Engineer: The starting design is a 70-residue minibinder against a bacterial acetyltransferase.

Target sequence: MQVFIKEFNELSLDELYDILSLRNEVFIVEQNCAYEDCDGKDKFCYHVYYKEGKEIIAYARILKKGLSYEEVSIGRVIIKKPYRRKRLAFELMKNAIEFIQVSLKEDSIRLSSQVYAKGLYESLGFKEVSDEYLEDNIPHIEMIYNTKI

Starting binder: SDERVKTLKQIMDLFNMKDEEDIKIFVKSVKEFGYTEDEVINVVREELKKDEMSDEEIEKIAKKVKKYMN

Here is the predicted structure of the unmutated complex.
């Protein structure tokens, strides 16, 4: 299993297609939720993903400061269905946090989490900072992580 | 309900049930959602059986889940 972190312009056409295909498969088809997944932000993100051979099996995007929040953010966290229950979401998030802390030298991360995933993010050191709200009819909560430099 | 079971499966999908620390986090999460021990154990057994885990290993995991639920 190989891990990659690339800016938008470093992605190959095949990688971009596979990322968007995985997001469509999980967030729209699997979750049965019609929404605009391509929200204009992907061009301003670092794309974090795992490959098994040529297949992208796990993905997240790191949003630069000011794009969604004043802080750096992480979103679109996906593990492809056959690869779930193997701690990959935890490891993917650890890699993303380390990159933000070490490479970007940023001390705060804010994200919007589906409520069911709150326990995962709490185990990584995120803390809830909002009440629950609906985003596309799915319960969400804002959480913040403060990195120490 | 079907939605309660779906959400429980989503929570379980985040964790490796062979890892004791992950079991602890999983249990903390499902308790916060107000799931009963029976709801949790039924889904855990069913999903691990679908993952073709041995009955012996499933029962070992189920005992840890019960322990941390209490």
């Amino acid at each position: 299993m190989q891990v990659f972190i690339k800016e938008f312009n470093e992605l190959s056409l095949d990688e971009l297609y596979d990322i968007l295909s995985l997001r469509n498969e999980v967030f729209i088809v699997e979750q049965n939720c019609a929404y605009e997944d391509c929200d204009g932000k992907d061009k301003f993100c670092y794309h974090v993903y795992y490959k098994e051979g040529k297949e992208i099996i796990a993905y997240a995007r790191i949003l630069k400061k000011g794009l969604s929040y004043e802080e750096v953010s992480i979103g679109r966290v996906i593990i492809k269905k056959p690869y779930r229950r193997k701690r990959l979401a935890f490891e993917l998030m650890k890699n993303a946090i380390e990159f933000i802390q070490v490479s970007l030298k940023e001390d705060s991360i804010r994200l919007s989490s589906q409520v069911y995933a709150k326990g995962l993010y709490e185990s990584l050191g995120f803390k809830e900072v909002s009440d629950e709200y609906l985003e596309d009819n799915i319960p969400h909560i804002e959480m913040i992580y403060n990195t120490k430099i | 309900s079907d939605e309660r079971v779906k959400t429980l499966k989503q929570i379980m999908d985040l964790f490796n049930m062979k890892d004791e620390e992950d079991i602890k986090i999983f249990v903390k999460s499902v308790k916060e959602f107000g799931y009963t021990e029976d709801e949790v154990i039924n889904v855990v057994r069913e999903e691990l059986k679908k993952d073709e885990m041995s009955d012996e290993e499933i029962e070992k995991i189920a005992k840890k889940v019960k322990k941390y639920m209490n």

How does it sit?

Analyst: It spans a basic target loop, Arg84 to Arg87, and a helical patch from Val115 to Ser123. The binder's first two helices cover that patch, while acidic residues from all three helices and a loop meet the arginines. All structures and outcomes here are computed rather than measured.

Engineer: In the binder's first helix, Ile11 rests against the target's Tyr116. What does Ile11→Leu do?

Analyst: It brings a large predicted loss. Leu11 only grazes Tyr116. The two side chains are equal in size but branch differently, so shape probably matters in this setting.

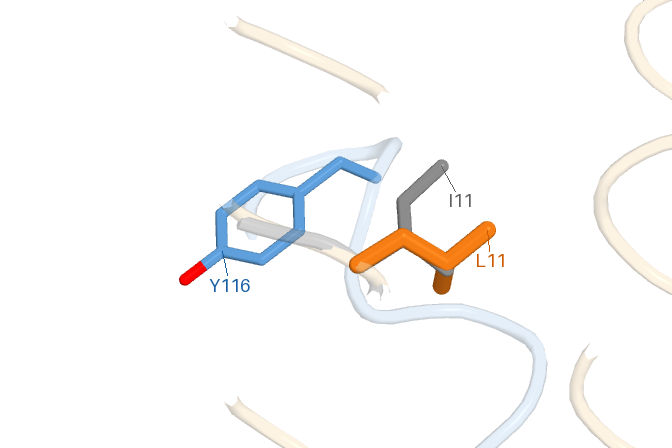
Ile11→Leu beside Tyr116, with the old side chain gray, the new one orange and target residues blue, as in every close-up. In every panel, a dashed line is a polar contact in that particular model; the description keeps to bonds found in a majority of the models.

Engineer: And Ile11→Tyr, putting a ring at that same contact with Tyr116?

Analyst: That is predicted to be severely damaging. The binder has no reliable placement, so new contacts can't be read. The ring may be too bulky.

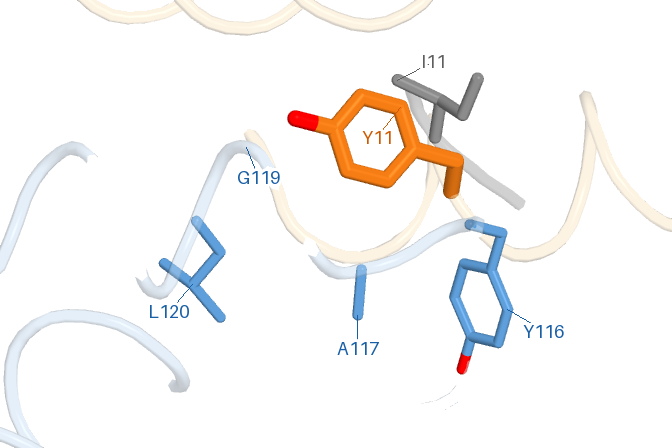
Ile11→Tyr with the target's Tyr116, Ala117, Gly119 and Leu120.

Engineer: Asp22, in the binder's second helix, lies against the target's Arg87 and forms a salt bridge with it. What about Asp22→Glu?

Analyst: A clear predicted loss. Glu22 keeps the bridge and reaches the target's Phe90, as do the binder's Phe15 and Ile25. These added contacts don't explain the decline.

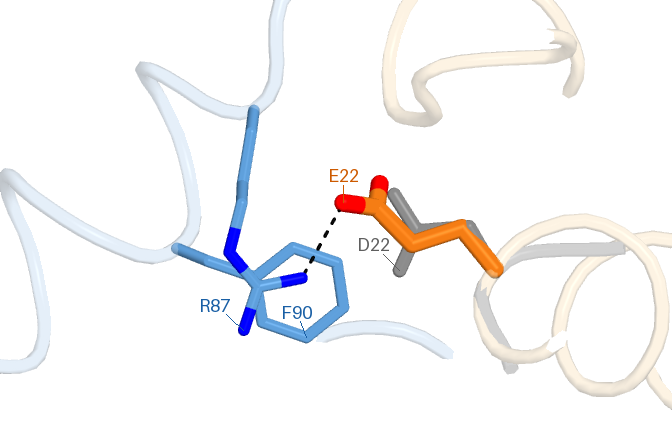
Asp22→Glu with the target's Arg87 and Phe90.

Engineer: Asp13, in the first helix, pairs with the target's Arg84 and Arg85 and makes a backbone hydrogen bond to Arg85. How does Asp13→Tyr fare?

Analyst: The predicted loss is large, and the pose becomes uncertain. A bulky, neutral ring likely makes a poor replacement for a compact acid serving two arginines.

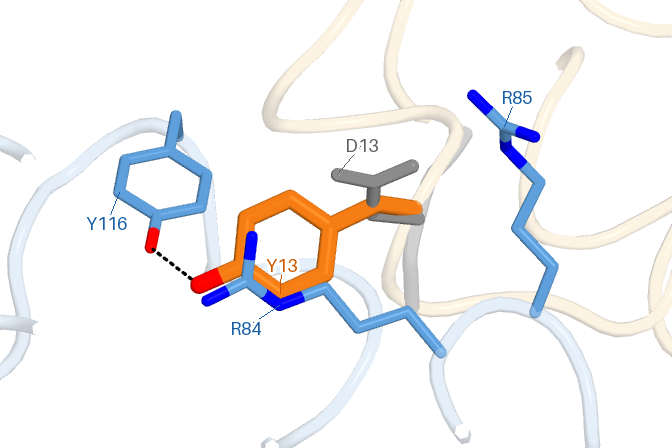
Asp13→Tyr with the target's Arg84, Arg85 and Tyr116.

Engineer: Take Lys9→Leu/Asp13→Asn/Phe33→Leu. Besides Asp13's bridges, this involves Lys9, which brushes Arg85, and second-helix Phe33, which lies on the target's Val115 and Tyr116.

Analyst: The variant is predicted to be damaging. Asn13 hydrogen-bonds to Arg85 but forms neither salt bridge, Leu33 scarcely reaches its partners, and Leu9 stays marginal. Lost charge, looser packing or both could be responsible.

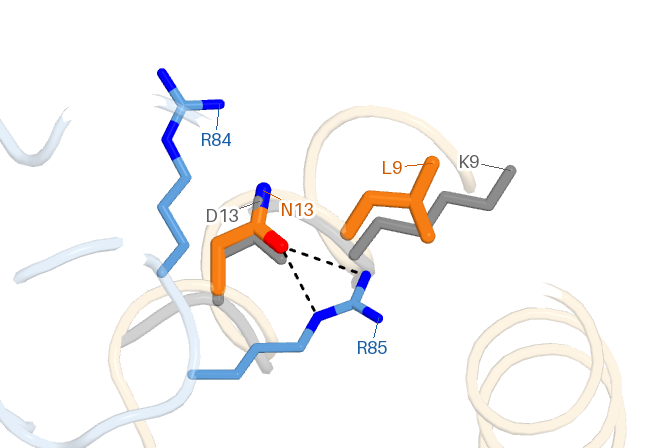
Asp13→Asn and Lys9→Leu with the target's Arg84 and Arg85.

Engineer: What about Leu14→Asn/Lys28→Gln/Glu32→Met? First-helix Leu14 nestles against the target's Tyr116, Ala117 and Leu120. In the second helix, Lys28 skims the target's Glu122, and Glu32 pairs with its Lys118 while sitting near Glu122.

Analyst: A large predicted loss follows, with no dependable pose. A polar amide probably suits Leu14's hydrophobic surroundings badly, but the Lys118 bridge is also forfeited, so the cause isn't isolated.

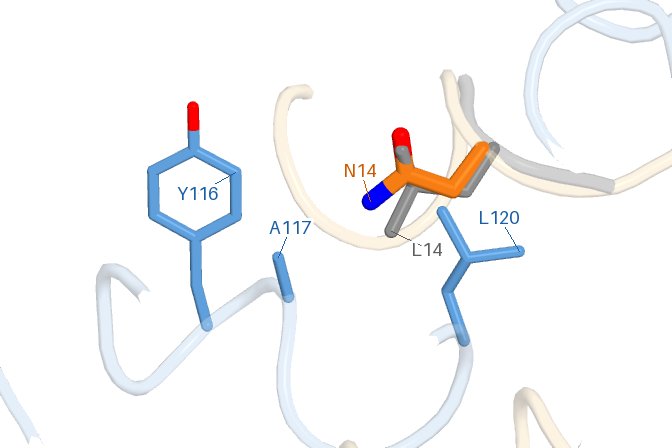
Leu14→Asn with the target's Tyr116, Ala117 and Leu120.

Engineer: And Thr7→Val/Leu14→Gln/Asp22→Glu? Thr7, in the first helix, has only a glancing contact with Tyr116; Leu14 and Asp22 sit as before.

Analyst: This is predicted to be heavily damaging, and the placement is unresolved. Glu22 is already unfavorable alone, and another amide at position 14 plausibly adds to the cost.

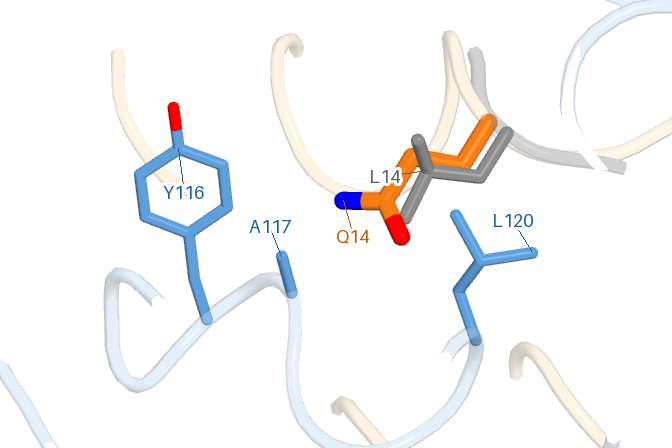
Leu14→Gln with the target's Tyr116, Ala117 and Leu120.

Engineer: Asn16, in the loop after the binder's first helix, touches the target's Lys86. What does Asn16→Asp do?

Analyst: It gives a clear predicted gain and becomes the running best. Asp16 touches both Lys86 and Arg87. No new salt bridge appears, but a negative charge of nearly unchanged shape likely complements this positive loop.

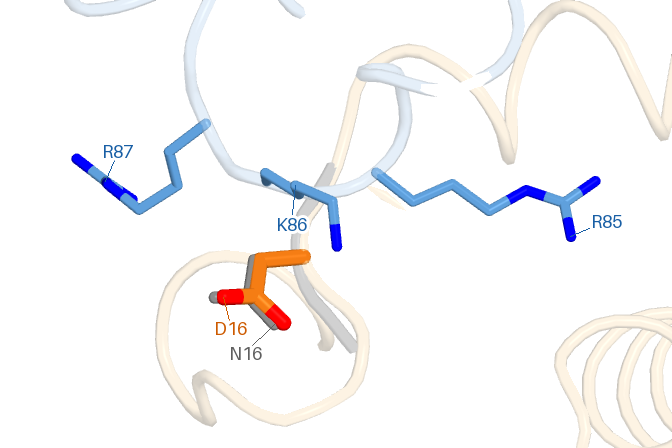
Asn16→Asp with the target's Arg85, Lys86 and Arg87.

Engineer: With Asp16 carried forward, Ile11 still rests on Tyr116. How does Ile11→Leu do here?

Analyst: Against the running best, it is again a large predicted loss. Leu11 hardly meets the ring, and the change in the loop apparently doesn't compensate.

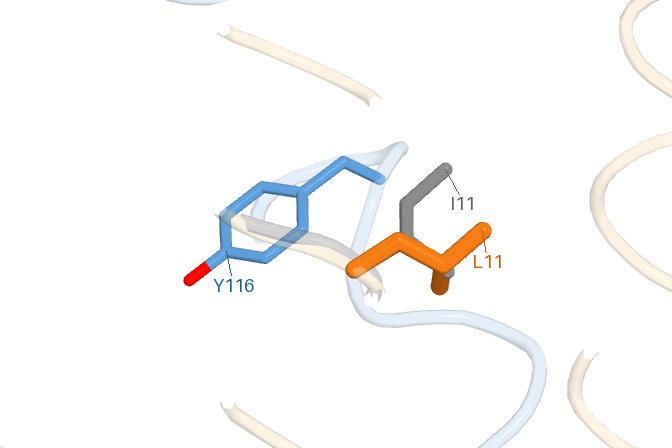
Ile11→Leu in the Asp16 design, beside the target's Tyr116.

Engineer: Consider Leu14→Tyr/Glu47→Leu/Asp51→Gln. Leu14 occupies the hydrophobic patch, while Glu47 and Asp51, in the third helix, both form salt bridges with Arg85, Glu47 also lying against it.

Analyst: The variant is predicted to be very damaging, with no trustworthy pose. Tyrosine may crowd the patch, and Arg85 loses two acidic partners. Their effects can't be separated.

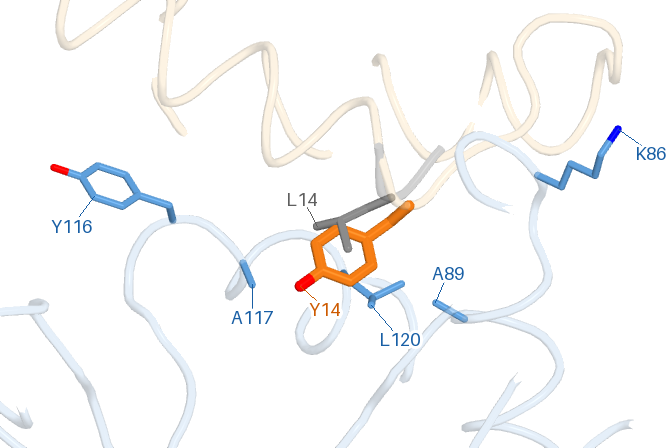
Leu14→Tyr with the target's Lys86, Ala89, Tyr116, Ala117 and Leu120.

Engineer: What of Asp13→Glu/Phe15→Met/Phe33→Tyr? Asp13 bridges Arg84 and Arg85, Phe15 in the binder's loop covers Leu120, and Phe33 lies on Val115 and Tyr116.

Analyst: It is a large predicted loss. Glu13 keeps the Arg84 bridge and the backbone bond, but loses the Arg85 bridge and nears the target's Glu30, a like charge. Met15 leaves Leu120 and only brushes Arg85 and Lys86, and the binder's Met12 slips off Arg85. Tyr33 keeps its packing and adds a hydrogen bond to Tyr116's backbone, and Lys28 pairs with Glu122, but these gains seem outweighed.

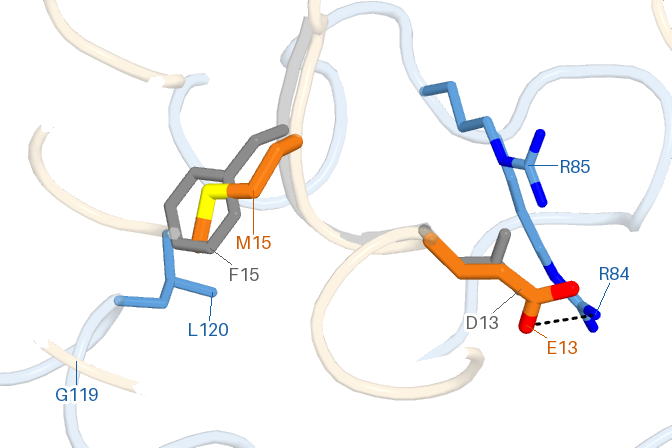
Asp13→Glu and Phe15→Met with the target's Arg84, Arg85, Gly119 and Leu120.

Engineer: How about Met12→Leu/Asp19→Asn/Glu47→Met? First-helix Met12 leans on Arg85, Asp19 in the loop forms a salt bridge with Arg87, and Glu47 forms one with Arg85.

Analyst: This is predicted to be clearly advantageous, and it becomes the running best. Leu12 and Met47 lie against Arg85, and Asn19 against Arg87, so two salt bridges go. Arginine's long hydrocarbon stem can accept nonpolar neighbors, which may suffice while Asp13, Asp22 and Asp51 supply charge. No single substitution can be credited.

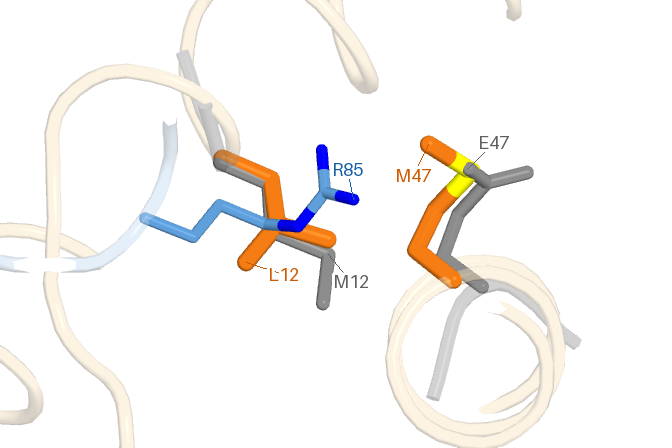
Glu47→Met and Met12→Leu around the target's Arg85.

Engineer: On that design, what does Ile11→Leu/Lys18→Arg/Phe33→Leu do? Ile11 meets Tyr116, Phe33 meets Val115 and Tyr116, and Lys18, in the loop, has no lasting target contact.

Analyst: It is predicted to be tolerated, about level with the running best, which stays. Leu11 now packs against Tyr116, joined by Thr7, while Leu33 retains only Tyr116. Arg18 sits near the like-charged Lys86, and Lys28 pairs with Glu122. Leucine's fit at position 11 seems to depend on the surrounding sequence.

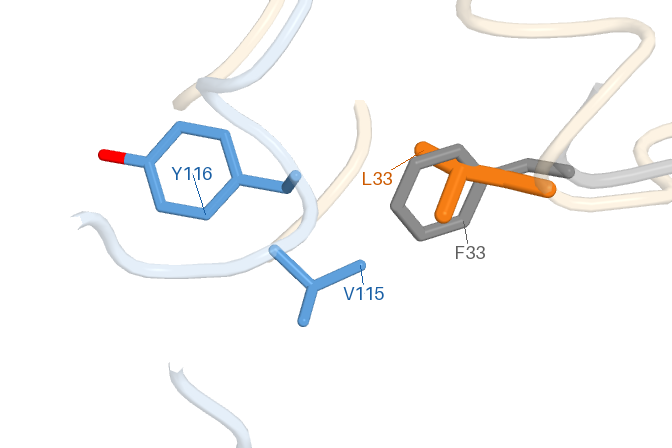
Phe33→Leu with the target's Val115 and Tyr116.

Engineer: And Asp2→Ala/Val30→Ala/Leu48→Tyr? These lie in the first, second and third helices respectively, and none touches the target consistently.

Analyst: There is no appreciable predicted change, so the running best stands. Both alanines stay out of the interface. Tyr48 reaches Arg85, perhaps adding little because that arginine is already well surrounded.

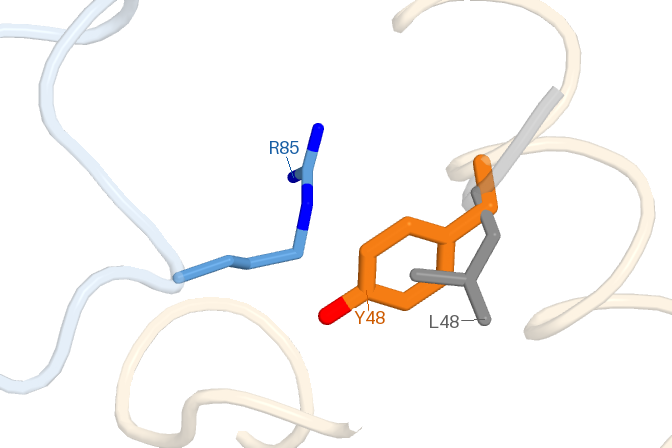
Leu48→Tyr beside the target's Arg85.

Engineer: Gln10, in the first helix, lies against Tyr116. What does Gln10→Met do?

Analyst: The substitution is predicted to be tolerated, without displacing the running best. Met10 makes the same contact, suggesting that a long side chain matters more here than its amide tip.

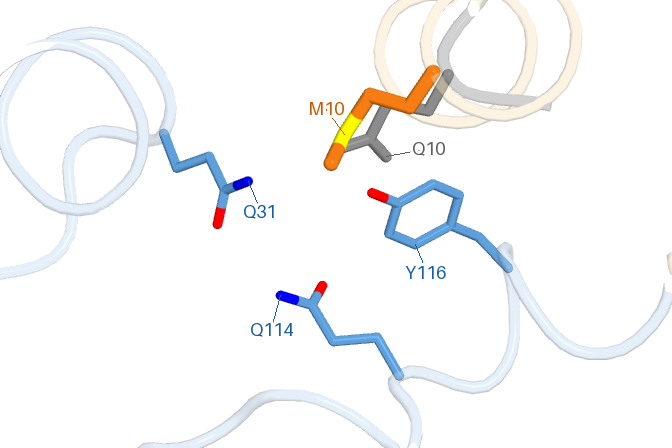
Gln10→Met with the target's Gln31, Gln114 and Tyr116.

Engineer: What about Ile11→Leu/Lys18→Arg/Leu48→Tyr? Of the old residues, only Ile11 has a steady partner, Tyr116.

Analyst: The prediction is essentially unchanged, and the running best remains. Leu11 and Thr7 contact Tyr116, and Tyr48 contacts Arg85. Arg18 hydrogen-bonds to Arg85's backbone but stays near Lys86, while Glu32 trades one acidic target neighbor, Glu122, for another, Glu128. Both variants that tolerate Leu11 carry Arg18 as well as Leu12, Asn19 and Met47, so what accommodates it is unclear.

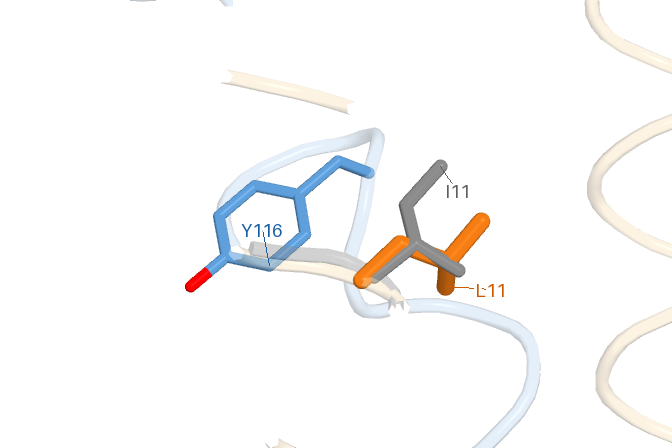
Ile11→Leu in the variant with Arg18 and Tyr48, beside the target's Tyr116.

Engineer: And Ile11→Gln/Phe33→Gly/Met47→Phe? Ile11 and Phe33 both meet Tyr116, Phe33 also covers Val115, and Met47 lies along Arg85.

Analyst: That yields a clear predicted loss. Gln11 and Phe47 keep their partners, but Gly33 has none. Asp13 loses its backbone bond and Asp16 leaves Lys86 and Arg87, while Phe15 and Ile25 pick up Phe90. Removing the ring, with a glycine that may weaken the helix, could let the binder shift, though the other substitutions may contribute.

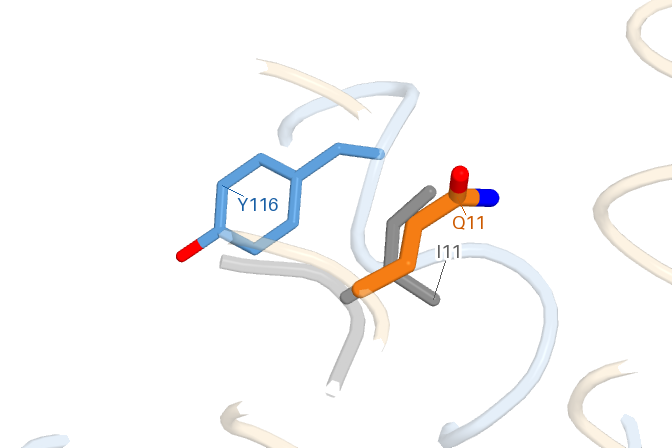
Ile11→Gln beside the target's Tyr116.

Engineer: Which design comes out best overall?

Analyst: The one carrying Met12→Leu/Asn16→Asp/Asp19→Asn/Glu47→Met. It shows a large predicted gain over the start, and its interface is modelled with confidence.

Final binder: SDERVKTLKQILDLFDMKNEEDIKIFVKSVKEFGYTEDEVINVVREMLKKDEMSDEEIEKIAKKVKKYMN

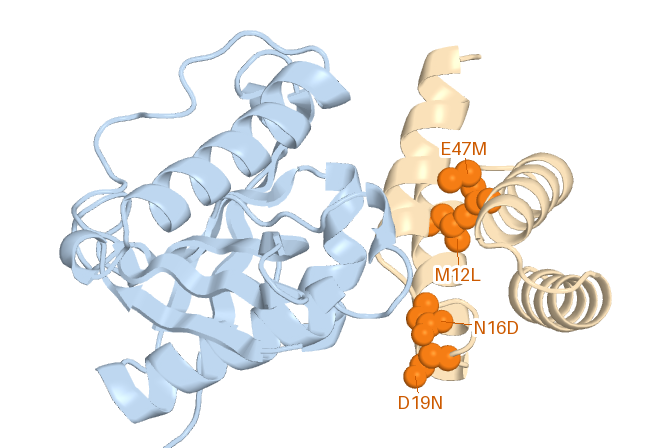
The final complex, with the target pale blue, the binder pale orange and side chains that differ from the start as orange spheres.

Engineer: So what does this target want from a binder?

Analyst: On its helical patch, the predictions favor close-fitting hydrophobic side chains: Ile11 on Tyr116, Leu14 on Tyr116, Ala117 and Leu120, Phe15 on Leu120, and Phe33 on Val115 and Tyr116. Ile25 adds contact with Gly119 and Ser123, and position 10 accepts glutamine or methionine.

At the basic loop, they favor short acids: Asp13 between Arg84 and Arg85, Asp16 along Arg85 to Arg87, and Asp22 at Arg87. The best design also keeps the Asp51 bridge to Arg85 and the Glu32 bridge to Lys118. Not every arginine contact needs a charge, since Leu12, Asn19 and Met47 do well together.

The predictions argue against tyrosine at 11 or 13 and glutamate at 22, and leucine at 11 is tolerated only in some settings. Replacing Leu14 or Phe15, lengthening or neutralizing Asp13, and stripping position 33 to glycine also look unfavorable, though that evidence comes largely from combined substitutions. Extra contacts alone, as with Phe90 or around Arg85, don't ensure a predicted gain.